User: The target is dynein light chain: MCDRKAVIKNANMSEEMQQDWVECASQALEKYSIEKENAAHIKKEFDNKYKPTWHCIVGRNFGSSVTHETKHFNYFYLGQVAILLFKSG
The starting antibody Fv, with its heavy (HC) and light (LC) chains each numbered sequentially: VH: QVQLQQSGAELVKPGASVKLSCTPSGFTLKDLFMQWVKQRPEQGLEWIGRILAEFNTVKYDPKFQGKATITADTSSNTAYLQLSSLTSEDTAVYYCASRPLFYDEDDLDYYWGQGTTVTVSS VL: DIEMTQSPSSLGVSVGEKVTMSCKSSQNLFDSIEGKNALAWYQQKPGQSPKLLIYWASNRASGVPDRFTGTGSGTDFTLTISSVKAEDLAVYYCQQNYSSVLTFGAGTKLELK

Predicted structure:
Amino acid sequence: MCDRKAVIKNANMSEEMQQDWVECASQALEKYSIEKENAAHIKKEFDNKYKPTWHCIVGRNFGSSVTHETKHFNYFYLGQVAILLFKSG
Amino acid sequence: QVQLQQSGAELVKPGASVKLSCTPSGFTLKDLFMQWVKQRPEQGLEWIGRILAEFNTVKYDPKFQGKATITADTSSNTAYLQLSSLTSEDTAVYYCASRPLFYDEDDLDYYWGQGTTVTVSS
Amino acid sequence: DIEMTQSPSSLGVSVGEKVTMSCKSSQNLFDSIEGKNALAWYQQKPGQSPKLLIYWASNRASGVPDRFTGTGSGTDFTLTISSVKAEDLAVYYCQQNYSSVLTFGAGTKLELK
């Protein structure tokens, strides 16, 4: 049976938060054409709902080293584009 | 050239359900943002909702909640609009429309299907 | 829902005339991330599917002639056709994309006098 959810490469967050992330990413991709704006939207929505401070990176071919709060990390691919979202504070 | 091929016209009775299809060519459905639009005879356009097939996330206009169900089947590369409990108010042309998730900043266009006519007749 | 109000409902024109049509939203459509207003214009010719003309209030979609100009901000938007051609006879719809629930205006029909 095919899993129809987004391909989540590495997630450490609650089911509710993962679902919110999926909806939020969908809204960003519907509205904005460039990765920086997609990242800004996702970060803004998560800061509003789950309190600051969230960080989001959207792009291709990037490396990252981040420190994040437990249960507040999501990294996945949508095609060739990676989306990294985490809370650090 | 991207095309959205929609299923053929439907003549249905009140109270029935109908399922309309939209199949892109030139793109894989998972790489598309897909929306559905209703147009009653000699009336304007009404946005029904949209699906992002990769996430299987759907958003509806509240007035279509319970009337419309939008789904996607990536294995058949087809999006669907199901309409339930049909009444004469559902007689309309139904369009699918889409764009790629990622495109050049200066080159936005939406691709529209030819429309599917649904006629609800007693 | 964000309501979109278009005026006039129809407009009689001669080929070569400059025309304007109005679209007003019940809420401000300015998007701070894009720095632009989330307003689109669509053209629908008789018997055809709609076609995107303008997005982000003033950006022309691919292949749209420069006689079509979108202007406005906030809640008030205008589509201008600088010199109408016979092929421009259609219904024009505005649509907001500010909200996740998109809405269309009722349309302005452009007719030949």
């Amino acid at each position: 049976m095919c899993d129809r959810k987004a391909v989540i490469k590495n997630a450490n967050m609650s089911e509710e938060m993962q679902q919110d992330w999926v909806e939020c990413a969908s809204q960003a991709l519907e509205k904005y054409s460039i990765e920086k704006e997609n990242a800004a939207h996702i970060k803004k929505e998560f800061d509003n709902k789950y309190k600051p401070t969230w960080h989001c990176i959207v792009g291709r071919n990037f490396g990252s080293s981040v420190t994040h709060e437990t249960k507040h990390f999501n990294y996945f691919y949508l095609g060739q584009v990676a989306i990294l979202l985490f809370k650090s504070g | 050239q991207v095309q959205l091929q929609q299923s053929g016209a439907e003549l249905v009775k009140p109270g029935a359900s109908v399922k309309l299809s939209c199949t892109p060519s030139g793109f894989t459905l998972k790489d598309l943002f897909m929306q559905w639009v209703k147009q009653r005879p000699e009336q304007g356009l009404e946005w029904i909702g949209r699906i992002l097939a990769e996430f299987n996330t759907v958003k509806y206009d509240p007035k279509f909640q319970g009337k419309a169900t939008i789904t996607a089947d990536t294995s058949s590369n087809t999006a669907y609009l199901q309409l339930s409990s049909l009444t004469s108010e559902d007689t309309a042309v139904y369009y699918c429309a889409s764009r790629p998730l990622f495109y050049d900043e200066d080159d936005l266009d939406y691709y529209w299907g030819q429309g599917t006519t649904v006629t609800v007749s007693s | 829902d964000i309501e979109m109000t278009q005026s006039p409902s129809s407009l009689g024109v001669s080929v070569g005339e400059k025309v304007t049509m109005s679209c007003k939203s019940s809420q401000n459509l300015f998007d701070s991330i894009e720095g632009k207003n989330a307003l689109a214009w669509y053209q629908q010719k008789p018997g055809q599917s709609p076609k995107l003309l303008i997005y982000w209030a003033s950006n022309r979609a691919s292949g749209v002639p420069d006689r079509f100009t979108g202007t406005g901000s906030g809640t008030d938007f205008t589509l201008t056709i600088s010199s109408v051609k016979a092929e421009d006879l259609a219904v024009y719809y505005c649509q907001q994309n500010y909200s996740s629930v998109l809405t269309f205006g009722a349309g302005t029909k452009l007719e030949l006098k």

Model: The structures, and the direction of every binding change, are computed predictions that no measurement has confirmed.

User: Is HC L52M with HC F55Y an improvement or a regression in binding?

Model: A large predicted regression. In CDR-H2, HC L52 rests on target S26 and L29, while HC F55 covers a mostly hydrophobic target patch of W21, V22, A25, S26, L29 and F76. The variant has no reliable pose, so the cause is unclear, and the starting design stays.

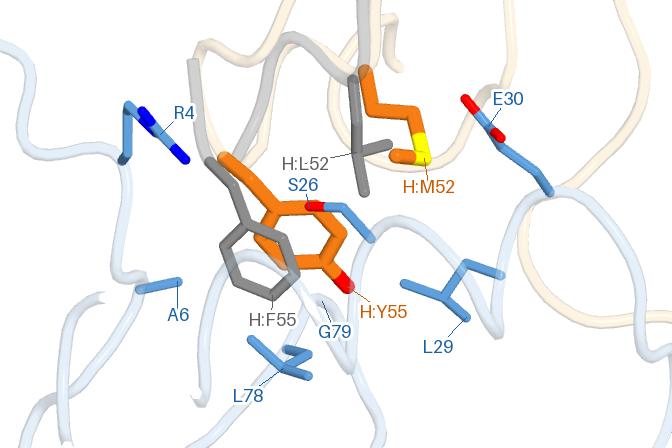
HC F55Y and L52M near target S26, L29 and L78, with old side chains gray, new ones orange and target residues blue. Dashes in these pictures mark polar contacts in a single prediction; the text follows the consensus of the predictions, so the two can differ.

User: Would you expect HC F55L with LC L102R to destabilise the complex?

Model: No, it is likely stabilised. The smaller HC L55 sits against target F76 and L78. In CDR-L3, LC L102 only grazes target E30, whereas arginine reaches it and forms a salt bridge. Either change could be responsible, and both carry forward.

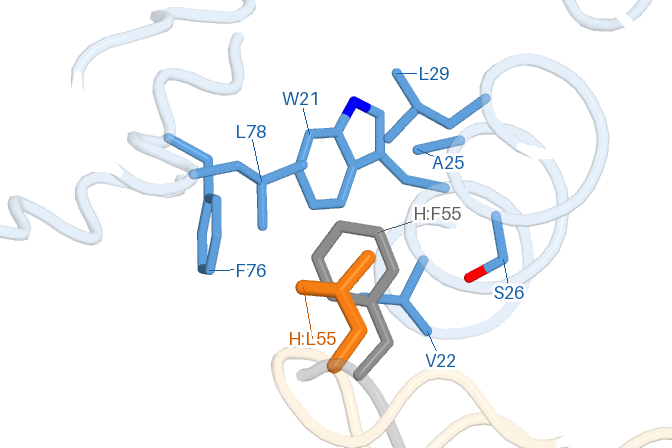
HC F55L with target W21, V22, F76 and L78.

User: Is binding lower or higher after LC D31E with LC N97F?

Model: Lower, by prediction. The longer LC E31 keeps the hydrogen bond to target Y32 but loses the salt bridge to K31. LC 97 hardly meets K31 either way. The lost bridge may matter, though the changes are not separated.

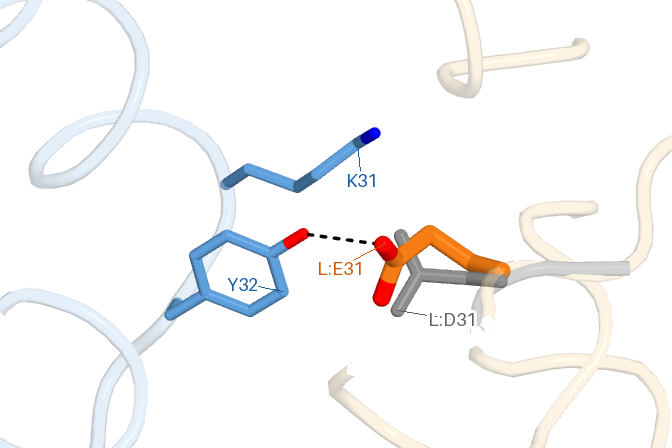
LC D31E with target K31 and Y32.

User: Do HC L101I, LC I33T and LC Y98I together improve on the best design so far?

Model: They are predicted to perform on par. HC 101 still touches target L29, and LC 98 still bonds to K31 through the backbone. LC T33 keeps target Y32 and E37 but gives up A40 and H41. The changes are dropped.

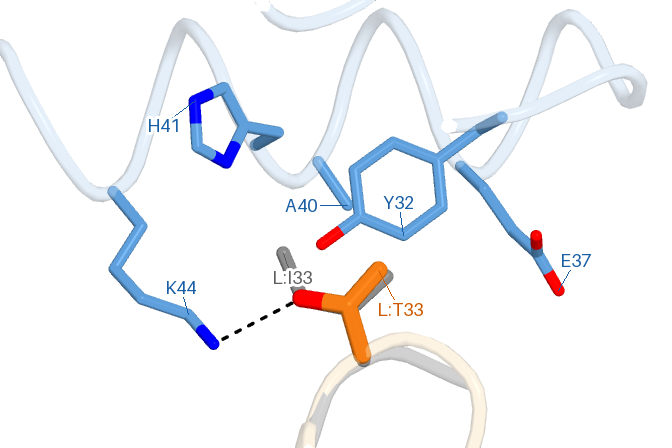
LC I33T with target Y32, E37, A40 and H41.

User: Would LC I33L alone destabilise the complex?

Model: Yes, it is likely destabilised. Leucine keeps target Y32, A40 and H41 but loses E37. Since the threonine variant holds up, this CDR-L1 position may prefer a side chain that branches close to the backbone.

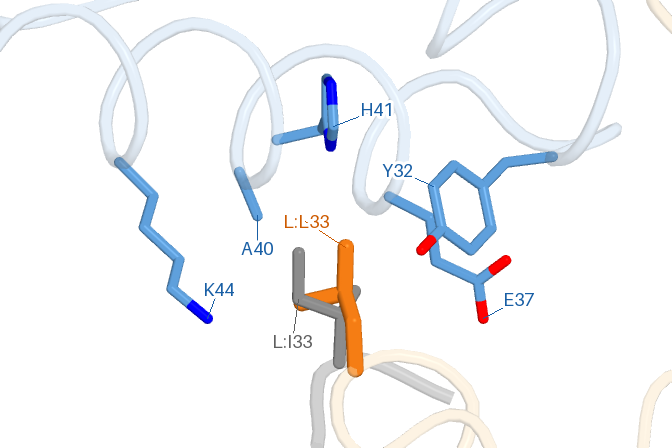
LC I33L with target Y32, E37, A40 and H41.

User: Is binding lower or higher with HC R50H, HC L101F and LC A38D?

Model: Much lower in the prediction, with no dependable pose. Beforehand, HC R50 forms salt bridges with target E23 and E30, HC L101 touches L29, and LC A38 grazes K31. Shorter, mostly neutral histidine would struggle to replace those bridges, but any of the three changes could contribute.

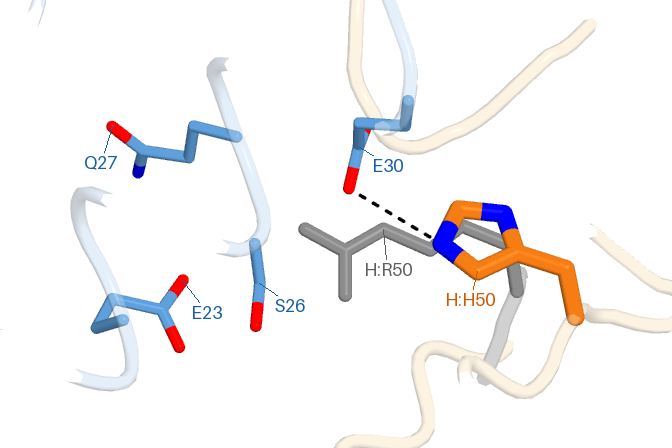
HC R50H with target E23 and E30.

User: Is LC E34A an improvement or a regression?

Model: A predicted improvement. LC E34 leans on target Y32 but puts its negative charge near E37. Alanine keeps the Y32 contact and presumably relieves the repulsion. It joins the best design so far.

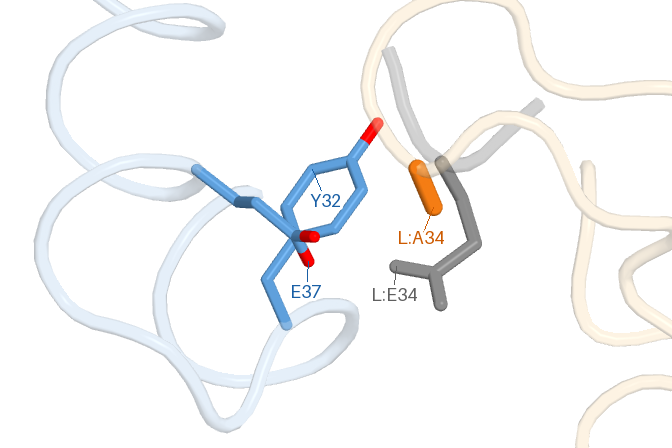
LC E34A with target Y32 and E37.

User: Would you expect HC E54L to destabilise the complex?

Model: No, stability likely stays the same. Leucine keeps glutamate's contact with target L78 and adds A6 and V7, while HC F102 loses L29. These may offset each other, and the change is set aside.

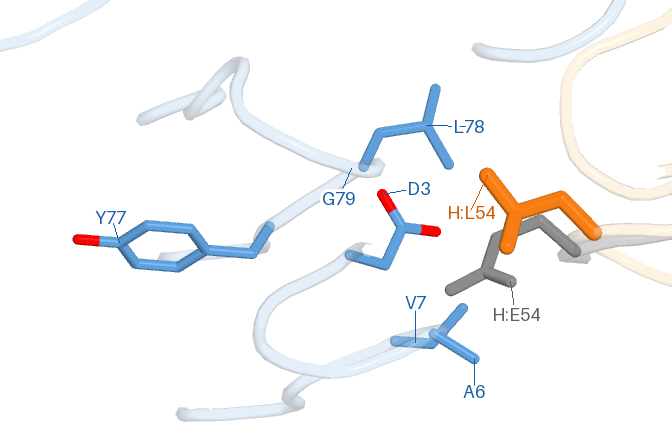
HC E54L with target A6, V7 and L78.

User: Is binding lower or higher after HC K30R, L52Y and L108F?

Model: Neither; the prediction is essentially unchanged. HC Y52 adds target L29 to its S26 contact, but HC R30 presses on the like-charged R4. HC F108 loses S33, and HC E54 loses L78. None of these changes is kept.

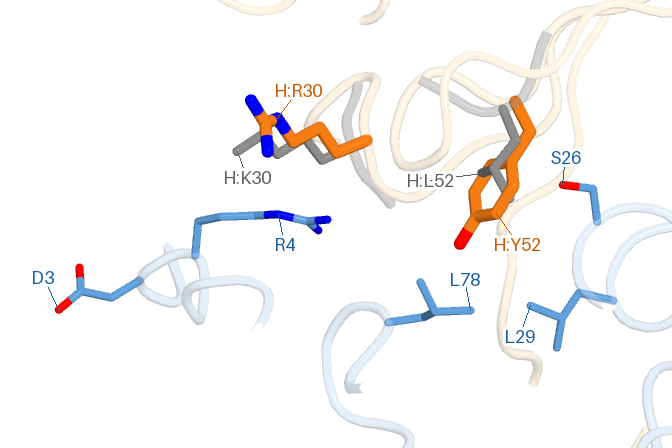
HC L52Y and K30R with target R4, S26 and L29.

User: Is HC R50P with HC T57D an improvement or a regression?

Model: A predicted regression. Proline gives up HC R50's salt bridges to target E23 and E30. HC D57 preserves threonine's hydrogen bond to S26 but brings a negative charge near E23. Both changes plausibly suit this acidic helix face poorly.

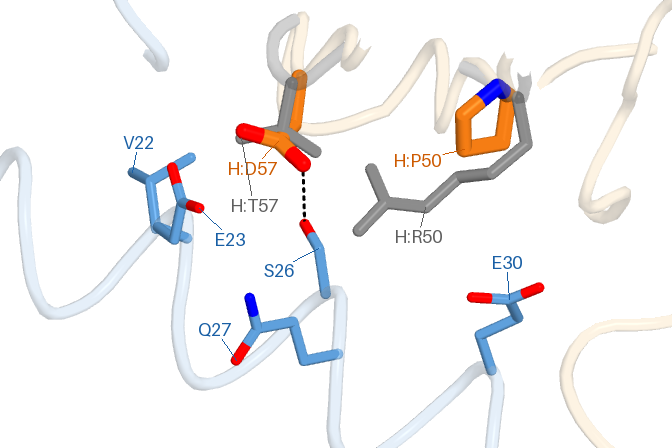
HC T57D and R50P with target E23, S26 and E30.

User: Would LC G35Q with LC Y98E destabilise the complex?

Model: No, it likely remains about as stable. LC 35 has no lasting target contact either way. LC E98 keeps the backbone hydrogen bond to target K31 and adds a salt bridge, without evident benefit. Neither change carries forward.

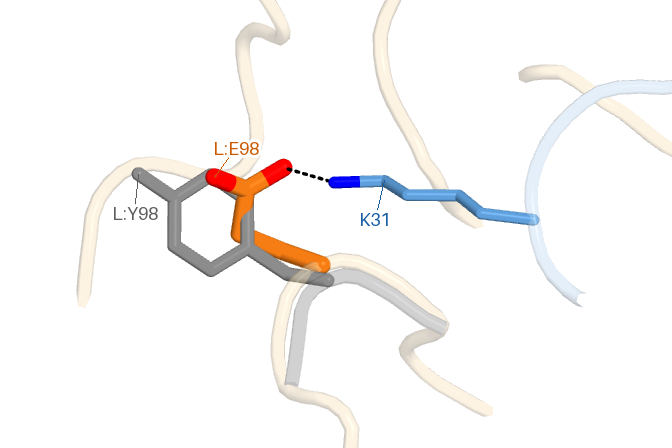
LC Y98E with target K31.

User: Is binding lower or higher with HC L55Y and HC L101E?

Model: Far lower, as modelled. HC Y55 retains target V22 and L78 and hydrogen-bonds to the Y77 backbone, but leaves W21 and F76. HC E101 puts a charge near hydrophobic L29 and L78, which it only skims. Both variants with HC Y55 fare very badly, suggesting the patch dislikes tyrosine's hydroxyl, though neither isolates it.

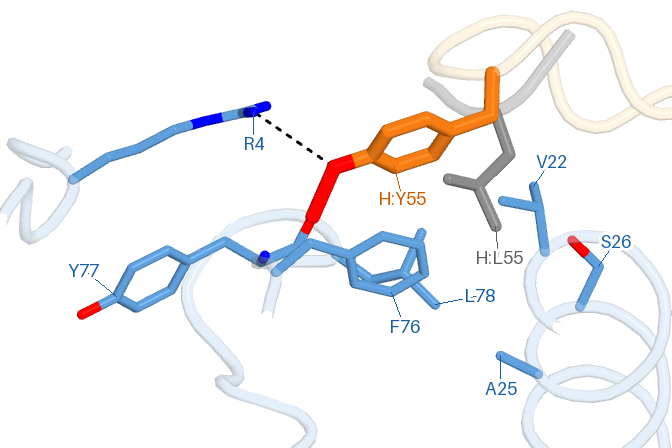
HC L55Y with target V22, F76, Y77 and L78.

User: Does HC K30T improve on the best design so far?

Model: It is predicted to perform on par. Lysine only brushes target R4, and threonine makes no steady contact, so little seems at stake. HC K30 stays.

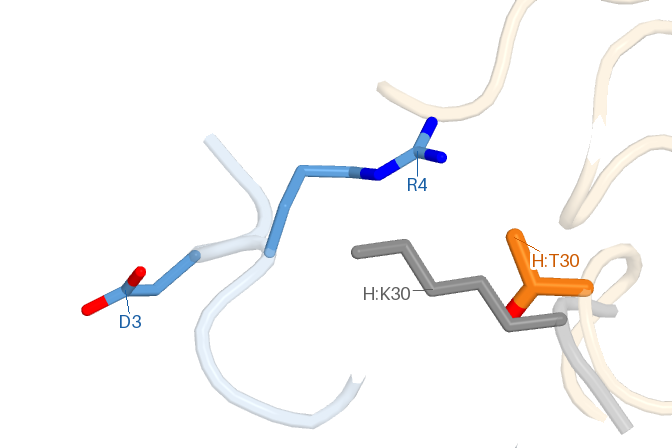
HC K30T with target D3 and R4.

User: Would you expect HC L52I, E54L and Y103T to destabilise the complex?

Model: No, it is likely stabilised. HC I52 extends from target S26 to L29 and E30, and HC L54 adds hydrophobic F76 and V81 to L78. In CDR-H3, where tyrosine simply rests on target S33, HC T103 hydrogen-bonds to it, including backbone to backbone. HC L55 gains A25 and S26, although HC R50 loses its E23 bridge and HC F33 loses S26 and L29. HC E54L alone is neutral, so the gain seems to need at least one companion change. All three carry forward.

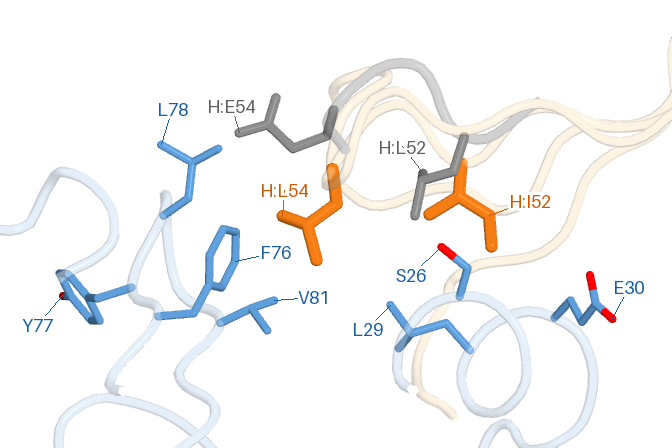
HC E54L and L52I with target S26, L29, E30, F76, L78 and V81.

User: Is binding lower or higher after HC L54F, HC L101F and LC I33L?

Model: It is predicted to be lower. HC F54 trades target V81 for L29, and HC F101 settles on L29 and L78. HC I52 loses L29 and E30, perhaps crowded by the rings. LC L33 adds target H41 and this time keeps E37, but it is unfavourable alone and may contribute here too.

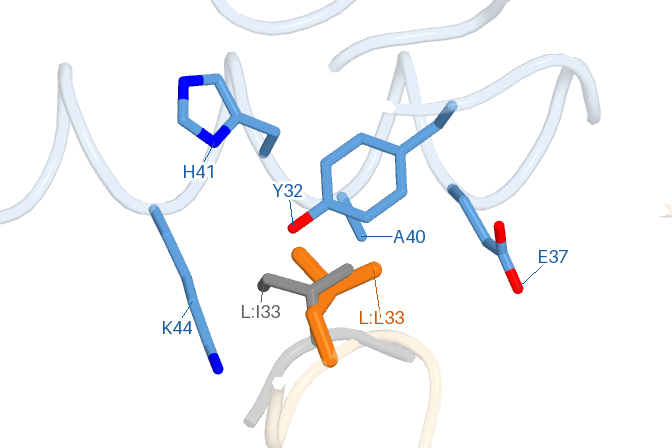
LC I33L with target Y32, E37, A40 and H41.

User: Is LC N97T an improvement or a regression?

Model: Neither, according to the prediction. Both residues scarcely reach target K31. LC R102 loses its salt bridge to E30 without evident cost, which cautions against crediting that bridge alone for the earlier gain. LC N97 stays.

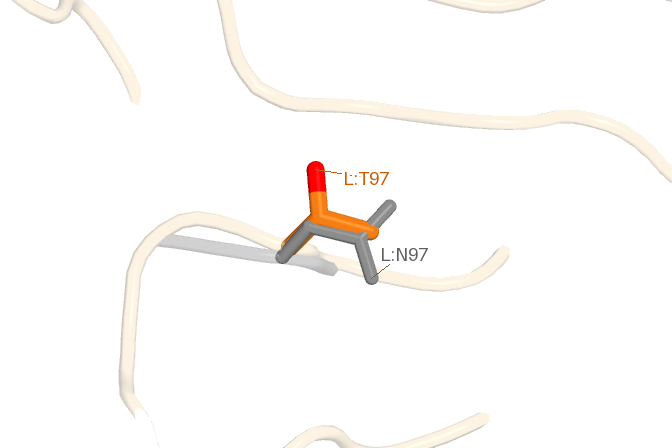
LC N97T, with no target residue close enough to show.

User: Which design is best overall, and what does this target want?

Model: The best carries HC L52I, E54L, F55L and Y103T with LC E34A and L102R, and is predicted to bind far better than the start: VH: QVQLQQSGAELVKPGASVKLSCTPSGFTLKDLFMQWVKQRPEQGLEWIGRIIALLNTVKYDPKFQGKATITADTSSNTAYLQLSSLTSEDTAVYYCASRPLFTDEDDLDYYWGQGTTVTVSS VL: DIEMTQSPSSLGVSVGEKVTMSCKSSQNLFDSIAGKNALAWYQQKPGQSPKLLIYWASNRASGVPDRFTGTGSGTDFTLTISSVKAEDLAVYYCQQNYSSVRTFGAGTKLELK

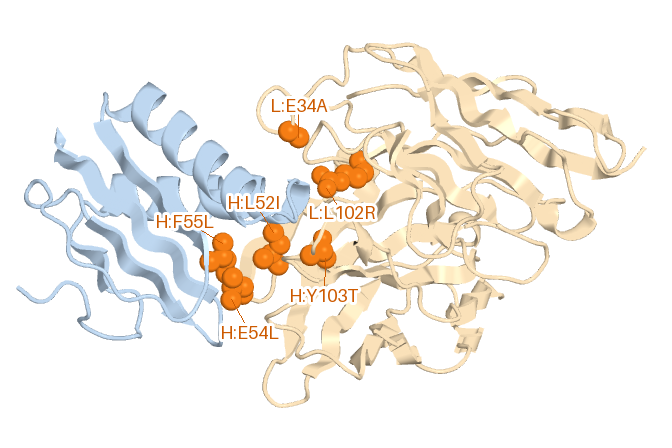
The final complex, with the target pale blue, the binder pale orange and changed side chains as orange spheres.

The predictions favour aliphatic side chains at HC 52, 54 and 55, covering the target's hydrophobic surface around W21, L29, F76, L78 and V81, with HC F102 alongside. Around target E30 they favour arginines: HC R50 and LC R102 form salt bridges, and HC R99 bonds to the backbone. Threonines at HC 57 and 103 supply hydrogen bonds to target S26 and S33. Near target K31 and Y32, the preference is for the short acid LC D31, the branched LC I33 and the small, neutral LC A34.

They disfavour leucine at LC 33 and an acid at LC 34, beside target E37. On the less certain evidence of combined changes, they also argue against replacing HC R50, tyrosine at HC 55, an acid at HC 57, and phenylalanine or glutamate at HC 101.